User: The target is a phosphoesterase or phosphohydrolase from Alphaproteobacteria.

Target sequence: MNIFVTADTHFNHAGVLAMCGRPFADVAEHNEFLVQAWNATVGPRDEVWHLGDFALGGTADELGQIFRRLRGRKILVRGNHDRTKTTALGWHSVHDLARPKLGGSRWVFCHYPMRAWAGAFRGAKHCFGHTHGLLPDTAQSCDVGVDRWGYRPASLEEIRERMAATPDVPEELRLGRAMEDEGGDD

Starting minibinder: SKAELTRRMERLKARYLRIMAKAAKKMQKLERKGLEGSAEYERLMEKIEDNNHKVNKTVADWAAEMAK

Here is the predicted structure of the unmutated complex.
Amino acid sequence: MNIFVTADTHFNHAGVLAMCGRPFADVAEHNEFLVQAWNATVGPRDEVWHLGDFALGGTADELGQIFRRLRGRKILVRGNHDRTKTTALGWHSVHDLARPKLGGSRWVFCHYPMRAWAGAFRGAKHCFGHTHGLLPDTAQSCDVGVDRWGYRPASLEEIRERMAATPDVPEELRLGRAMEDEGGDD
Amino acid sequence: SKAELTRRMERLKARYLRIMAKAAKKMQKLERKGLEGSAEYERLMEKIEDNNHKVNKTVADWAAEMAK
């Protein structure tokens, strides 16, 4: 069983194609590519965390058909576009913020990028979406939106590798290290 | 003609996308004020969804005509 993280699929969203420069002629082509890329990546017994903005509009039936084609046990962390039609799909669970322990590491999942998160000083890693690649990754935080990942989910190992190759340290770690240094022998 | 149908499709698509972009800017302003639960925010969200459906239908209808 492998674990994957993704965000900002924006199924059915015509505007996202131009907004993010997605190389598809229309939403039909866009939706089909994303389903195929997901299923080429995710096995039927794998787990996927979707960090929000799953789709825009569509009927419950249309969204259900897309959702049922996507492999794996799916967990939602809600974004601002995830309304009742999306949250009512067959997600294993639905969250606004999640702090799971996965692959021996503590993670913090939120649709929105966080400047500070619980456990950051102890190595907890943060995954986010929302900004479609506009907010740079750091050594401990990563944009997992499809725009940054070839329109497919990313594995935990791939996310760790990208963060390990990123030299910038999150703001909270800089502040915390300074506070720890100052608090030494008093 | 197919050229006329394509020009009409592109004009309608651009019109609906512009409406969605305007609504999205207004929603962003409400978000900065913490008003995501307001009646105006909900109306803007519905407007975006309605116009998104119009784009998708406009393109689908055009594609069906091109396949004839």

Expert: Every structure here is computed, and every verdict on binding comes from a predicted score for the interface, not from a measurement.

User: What do M20R and I48L do to the binder?

Expert: This mutant ranks far lower than the start and has no reliable pose. Originally I48, on helix 2, packs against target L56, while M20, on helix 1, grazes target H13 and L56. A charge near that leucine may be unwelcome, but either substitution could be responsible.

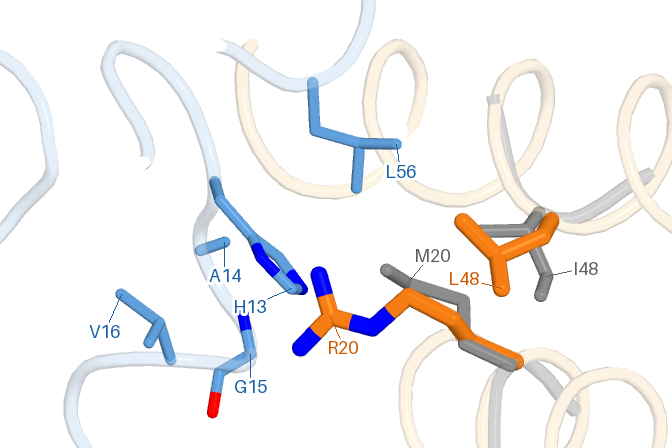
M20R and I48L overlaid on the earlier pose, with old side chains gray, new ones orange and target residues, including H13 and L56, blue. Here and below, any dashes link polar atoms that lie close in one sampled model; the text follows the consensus of the predictions, so the two can differ.

User: And I48Y with H53N?

Expert: The pair comes out far ahead in the prediction and becomes the working design. Y48 keeps the packing against target L56 and adds packing and a hydrogen bond with target H13, as a ring bearing a hydroxyl can. N53 hydrogen-bonds to the backbone of target G58, where H53 has no steady partner. Binder N52 also gains packing against target H13, while binder M45 loses its packing against target R83. Neither substitution can take the credit alone.

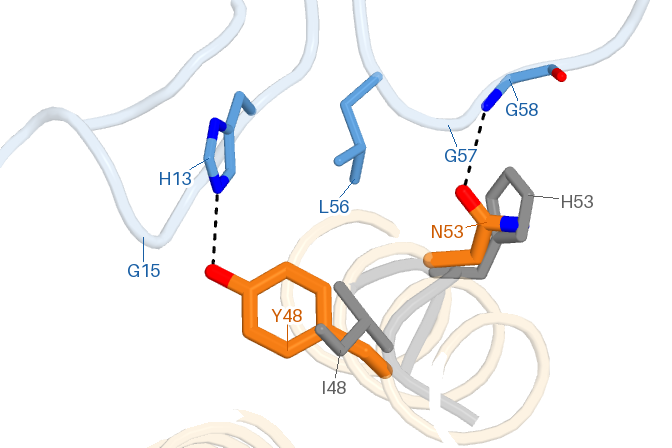
I48Y and H53N beside target H13, L56 and G58.

User: What about E49K and V59A?

Expert: They are predicted to be strongly deleterious. In the working design, E49 rests on target G57 and forms a salt bridge with target K85, and V59 lies against target D26. The mutant cannot be placed confidently, perhaps because lysine repels K85 and alanine offers less packing.

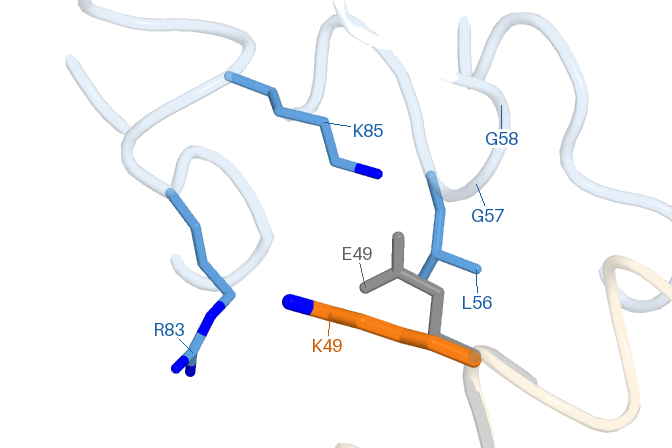
E49K overlaid on the earlier pose, near target G57, R83 and K85.

User: How do E42Y and N52L fare?

Expert: They rank far lower, with no dependable pose. Tyrosine cannot keep E42's salt bridge to target R83, and leucine's side chain cannot make N52's hydrogen bonds to the target backbone at N12, A14 and L56. Either loss could matter.

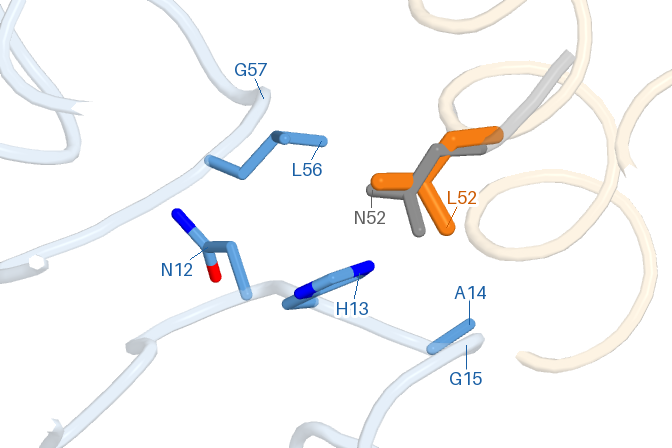
N52L overlaid on the earlier pose, among target N12, A14 and L56.

User: What does K13Y do?

Expert: It falls far behind in the prediction, and its placement is uncertain. K13, on helix 1, only brushes target A25, so the contacts do not explain the drop.

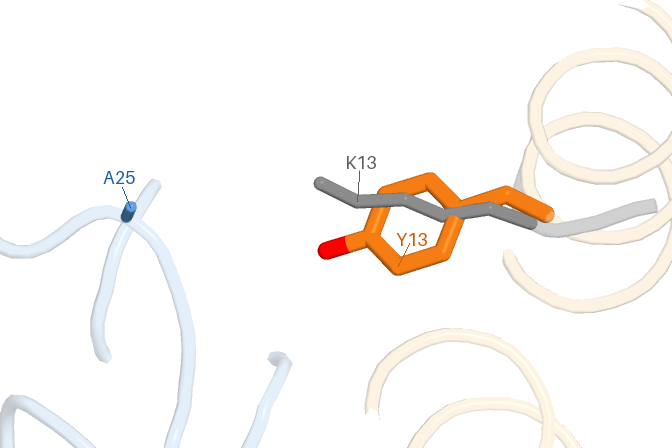
K13Y overlaid on the earlier pose, beside target A25.

User: And V55F?

Expert: By the score, it is far inferior. Valine and phenylalanine both sit against target A14, so the ring finds no new partner. It may be too bulky, though the contacts show no clear cause.

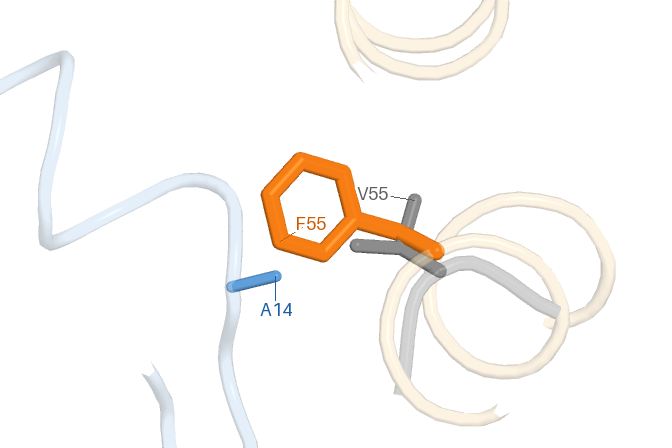
V55F next to target A14.

User: What happens with E49D and N52V?

Expert: The mutant ranks far lower and lacks a trustworthy pose. Aspartate keeps E49's charge but may fall short of target K85, while valine lacks the amide with which N52 bonds to the target backbone.

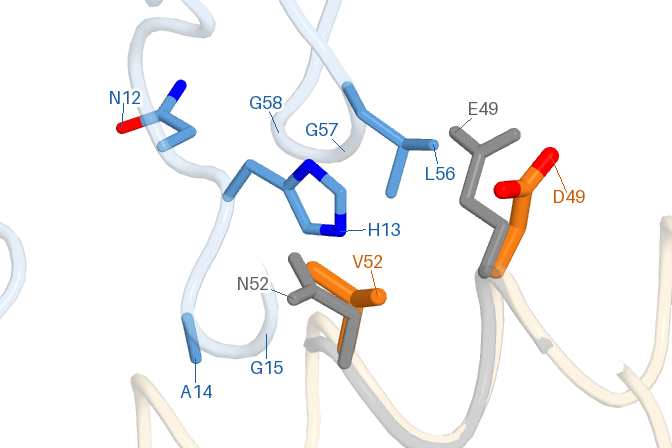
N52V and E49D overlaid on the earlier pose, near target N12, A14, L56 and G57.

User: How about E42W with M45F?

Expert: Together they are predicted to be beneficial, and both join the working design. W42 trades a salt bridge with target R83 for packing against it. Where M45 only skims R83, F45 packs against target L56 and H81. New hydrogen bonds also link binder E36 to target N80, binder Y41 to target H81, and binder E49 to the backbone of target G57. The broad rings may seat this end of helix 2 more snugly, though their separate contributions are unknown.

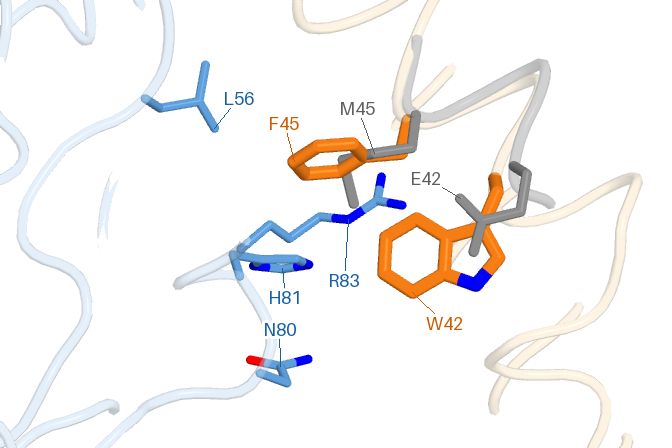
M45F and E42W with target L56, N80, H81 and R83.

User: And L17A with E49D?

Expert: That pair comes out far behind in the prediction, with no reliable placement. L17 hardly reaches target G15, whereas E49 engages target L56, G57 and K85. Aspartate may again be too short, but trimming L17 could also loosen the binder's own fold.

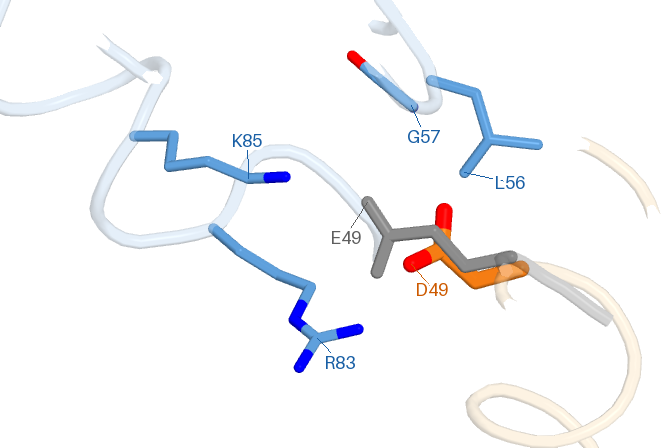
E49D near target L56, G57 and K85.

User: What about N52Y alone?

Expert: It is predicted to be strongly deleterious, and no convincing pose emerges. N52 nestles against target H13 and L56 while bonding to the nearby backbone. A large ring probably cannot fit there or replace a compact amide that both donates and accepts hydrogen bonds.

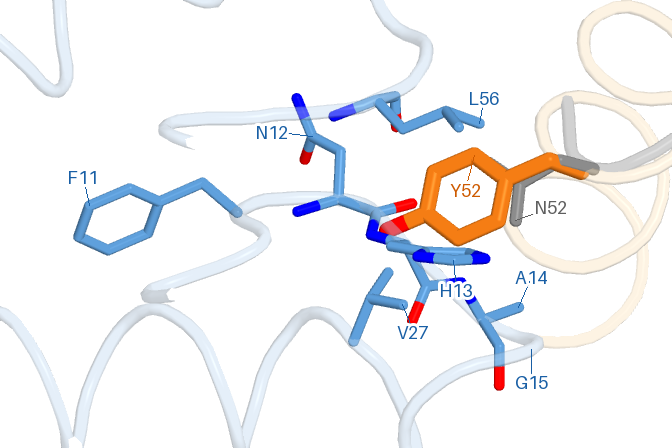
N52Y overlaid on the earlier pose, among target N12, H13, A14 and L56.

User: How do N56G and V59A compare?

Expert: They rank far below the working design, leaving the pose in doubt. Binder N56 hydrogen-bonds to the backbone of target N12 and touches target V27, while V59 meets target D26. Shrinking both plausibly strips away those contacts, and glycine also tends to destabilize helices.

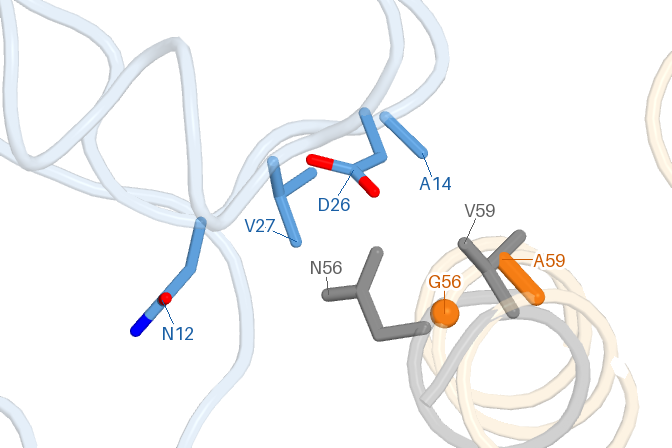
N56G and V59A facing target N12, D26 and V27.

User: What does Y41I do?

Expert: This substitution is far inferior by the score and yields no dependable pose. Isoleucine's side chain cannot reproduce Y41's hydrogen bond to target H81, suggesting that tyrosine's hydroxyl or its reach matters.

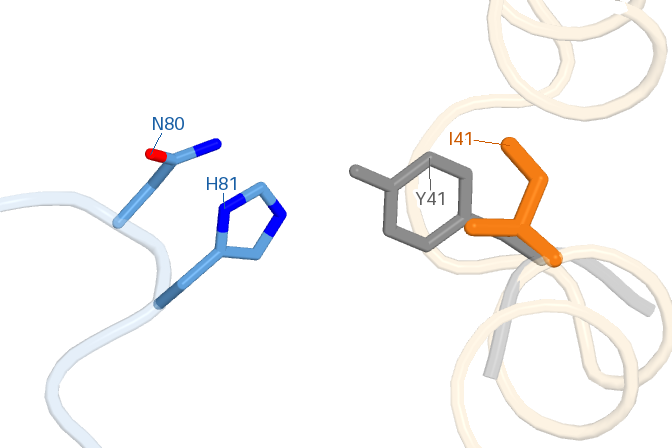
Y41I overlaid on the earlier pose, beside target N80 and H81.

User: And M27W with N52I?

Expert: The mutant lands far behind in the prediction. I52 packs against target H13, L56 and G57 but loses asparagine's hydrogen bonds to the backbone. M27's faint touch on target H81 gives way to no steady contact, and binder E36 loses its bond to target N80. Packing seems a poor replacement for N52's bonds, although W27 may share the blame.

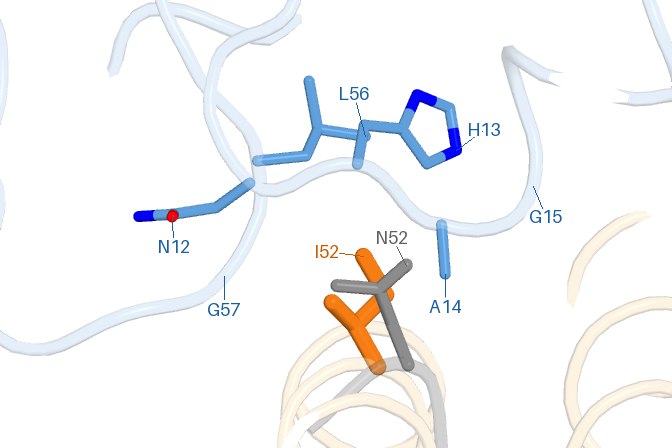
N52I among target H13, L56 and G57.

User: What about W42V and E49A?

Expert: They rank far lower, and the binder's position becomes uncertain. Valine offers target R83 much less surface than W42 does, and alanine lacks the carboxylate that E49 presents to target G57 and K85. Both losses may contribute.

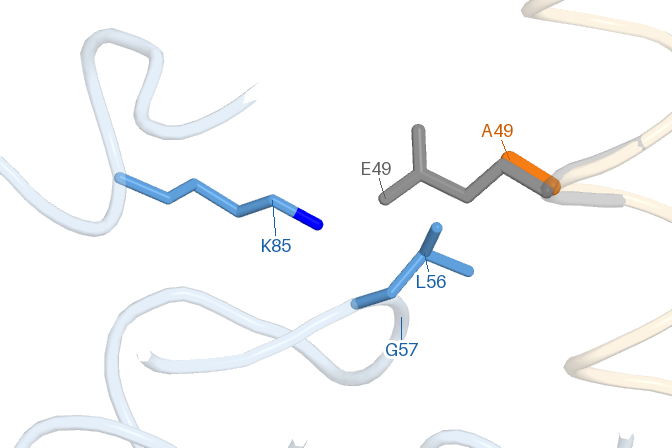
E49A overlaid on the earlier pose, near target L56, G57 and K85.

User: How does N56Y fare?

Expert: It is predicted to be highly deleterious, with no reliable pose. Binder N56 fits against target V27 while bonding to the backbone of target N12, and tyrosine is probably too long to do the same.

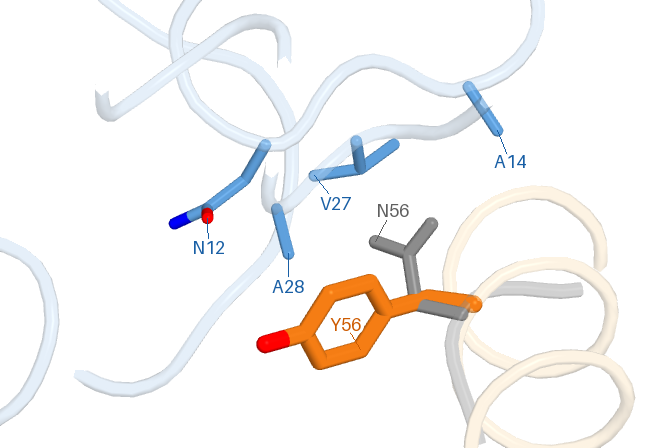
N56Y overlaid on the earlier pose, beside target N12 and V27.

User: And A63K?

Expert: It ranks higher and is carried into the working design. A63 has no steady contact with the target, whereas lysine's long, positive side chain forms a salt bridge with target D26. That added pairing, late in helix 2, likely explains the gain.

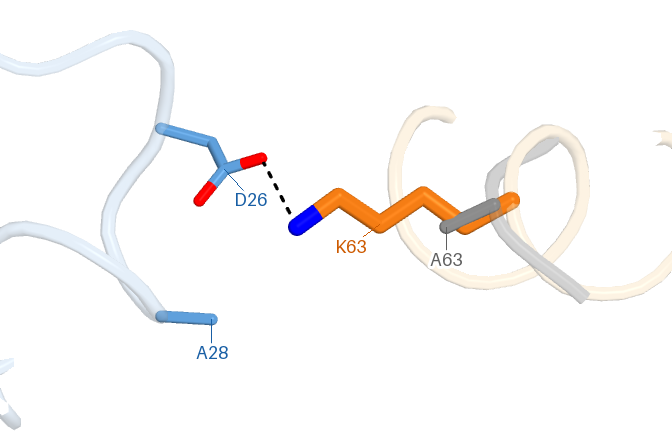
A63K near target D26 and A28.

User: What happens with E36D and N52R?

Expert: By the score the mutant is far inferior, and it cannot be placed with confidence. Shortening E36, in the binder's loop, may break its hydrogen bond to target N80. Arginine can donate hydrogen bonds but is probably too large for N52's niche against the target backbone.

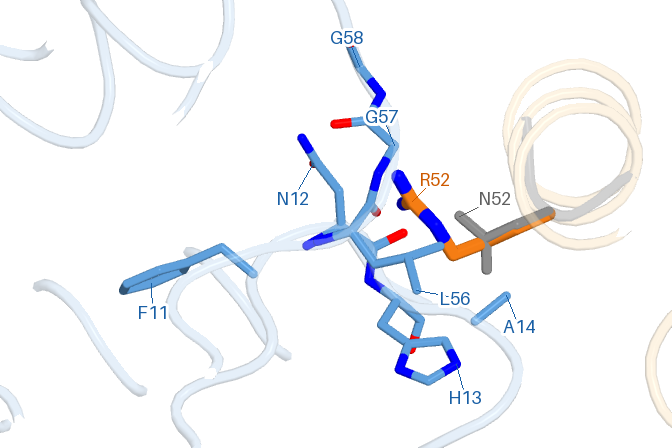
N52R overlaid on the earlier pose, among target N12, H13, A14 and L56.

User: What about F45Y?

Expert: It is predicted to be roughly neutral, so F45 stays. Both rings lie against target L56, H81 and R83, and the hydroxyl finds no new partner.

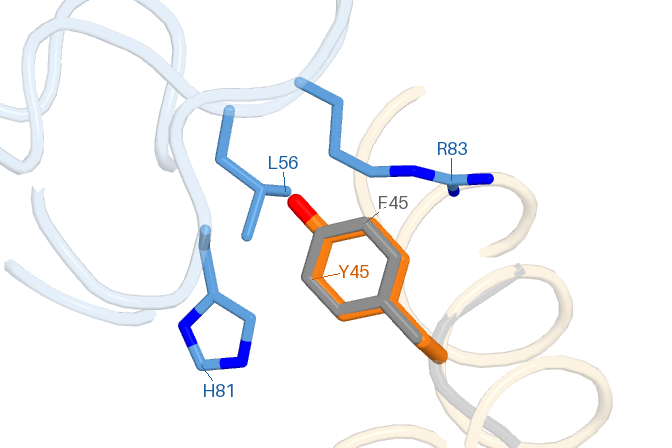
F45Y with target L56, H81 and R83.

User: Which design ranks highest overall?

Expert: The one carrying E42W, M45F, I48Y, H53N and A63K, which ranks far higher than the start and has a confidently predicted interface.

Its sequence: SKAELTRRMERLKARYLRIMAKAAKKMQKLERKGLEGSAEYWRLFEKYEDNNNKVNKTVADWKAEMAK

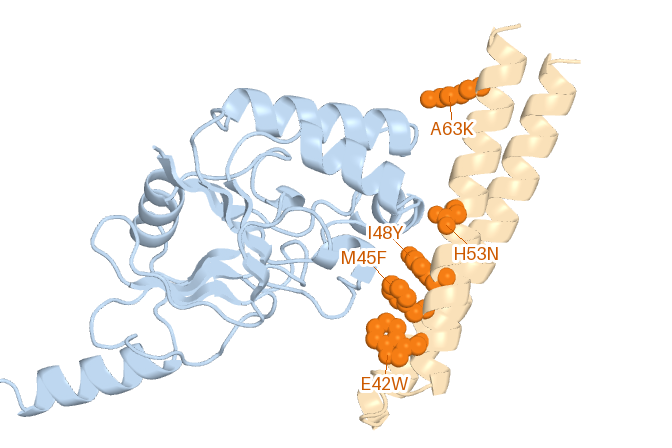
The final complex, with the target pale blue, the binder pale orange and side chains that differ from the start as orange spheres.

User: What does this target want from a binder?

Expert: The predictions favor a helix that offers compact amides to the target's backbone. Binder N52 bonds to target N12, A14 and L56, binder N56 to target N12, and binder N53 to target G58. Aromatic side chains cover the neighboring loops: binder Y48 meets target H13 and L56, binder Y41 bonds to target H81, and binder W42 and F45 lie against target H81 and R83, with tyrosine serving about as well at 45.

Around these, the predictions favor long charged side chains, with binder E49 reaching target K85 and G57, binder K63 reaching target D26, and binder E36 reaching target N80. Modest valines at binder positions 55 and 59 supply packing against target A14 and D26.

They disfavor bulky rings at binder positions 13, 52, 55 and 56, and isoleucine at 41. Every mutant replacing binder N52, N56 or E49 ranks far lower, although E49 only ever changes alongside another residue.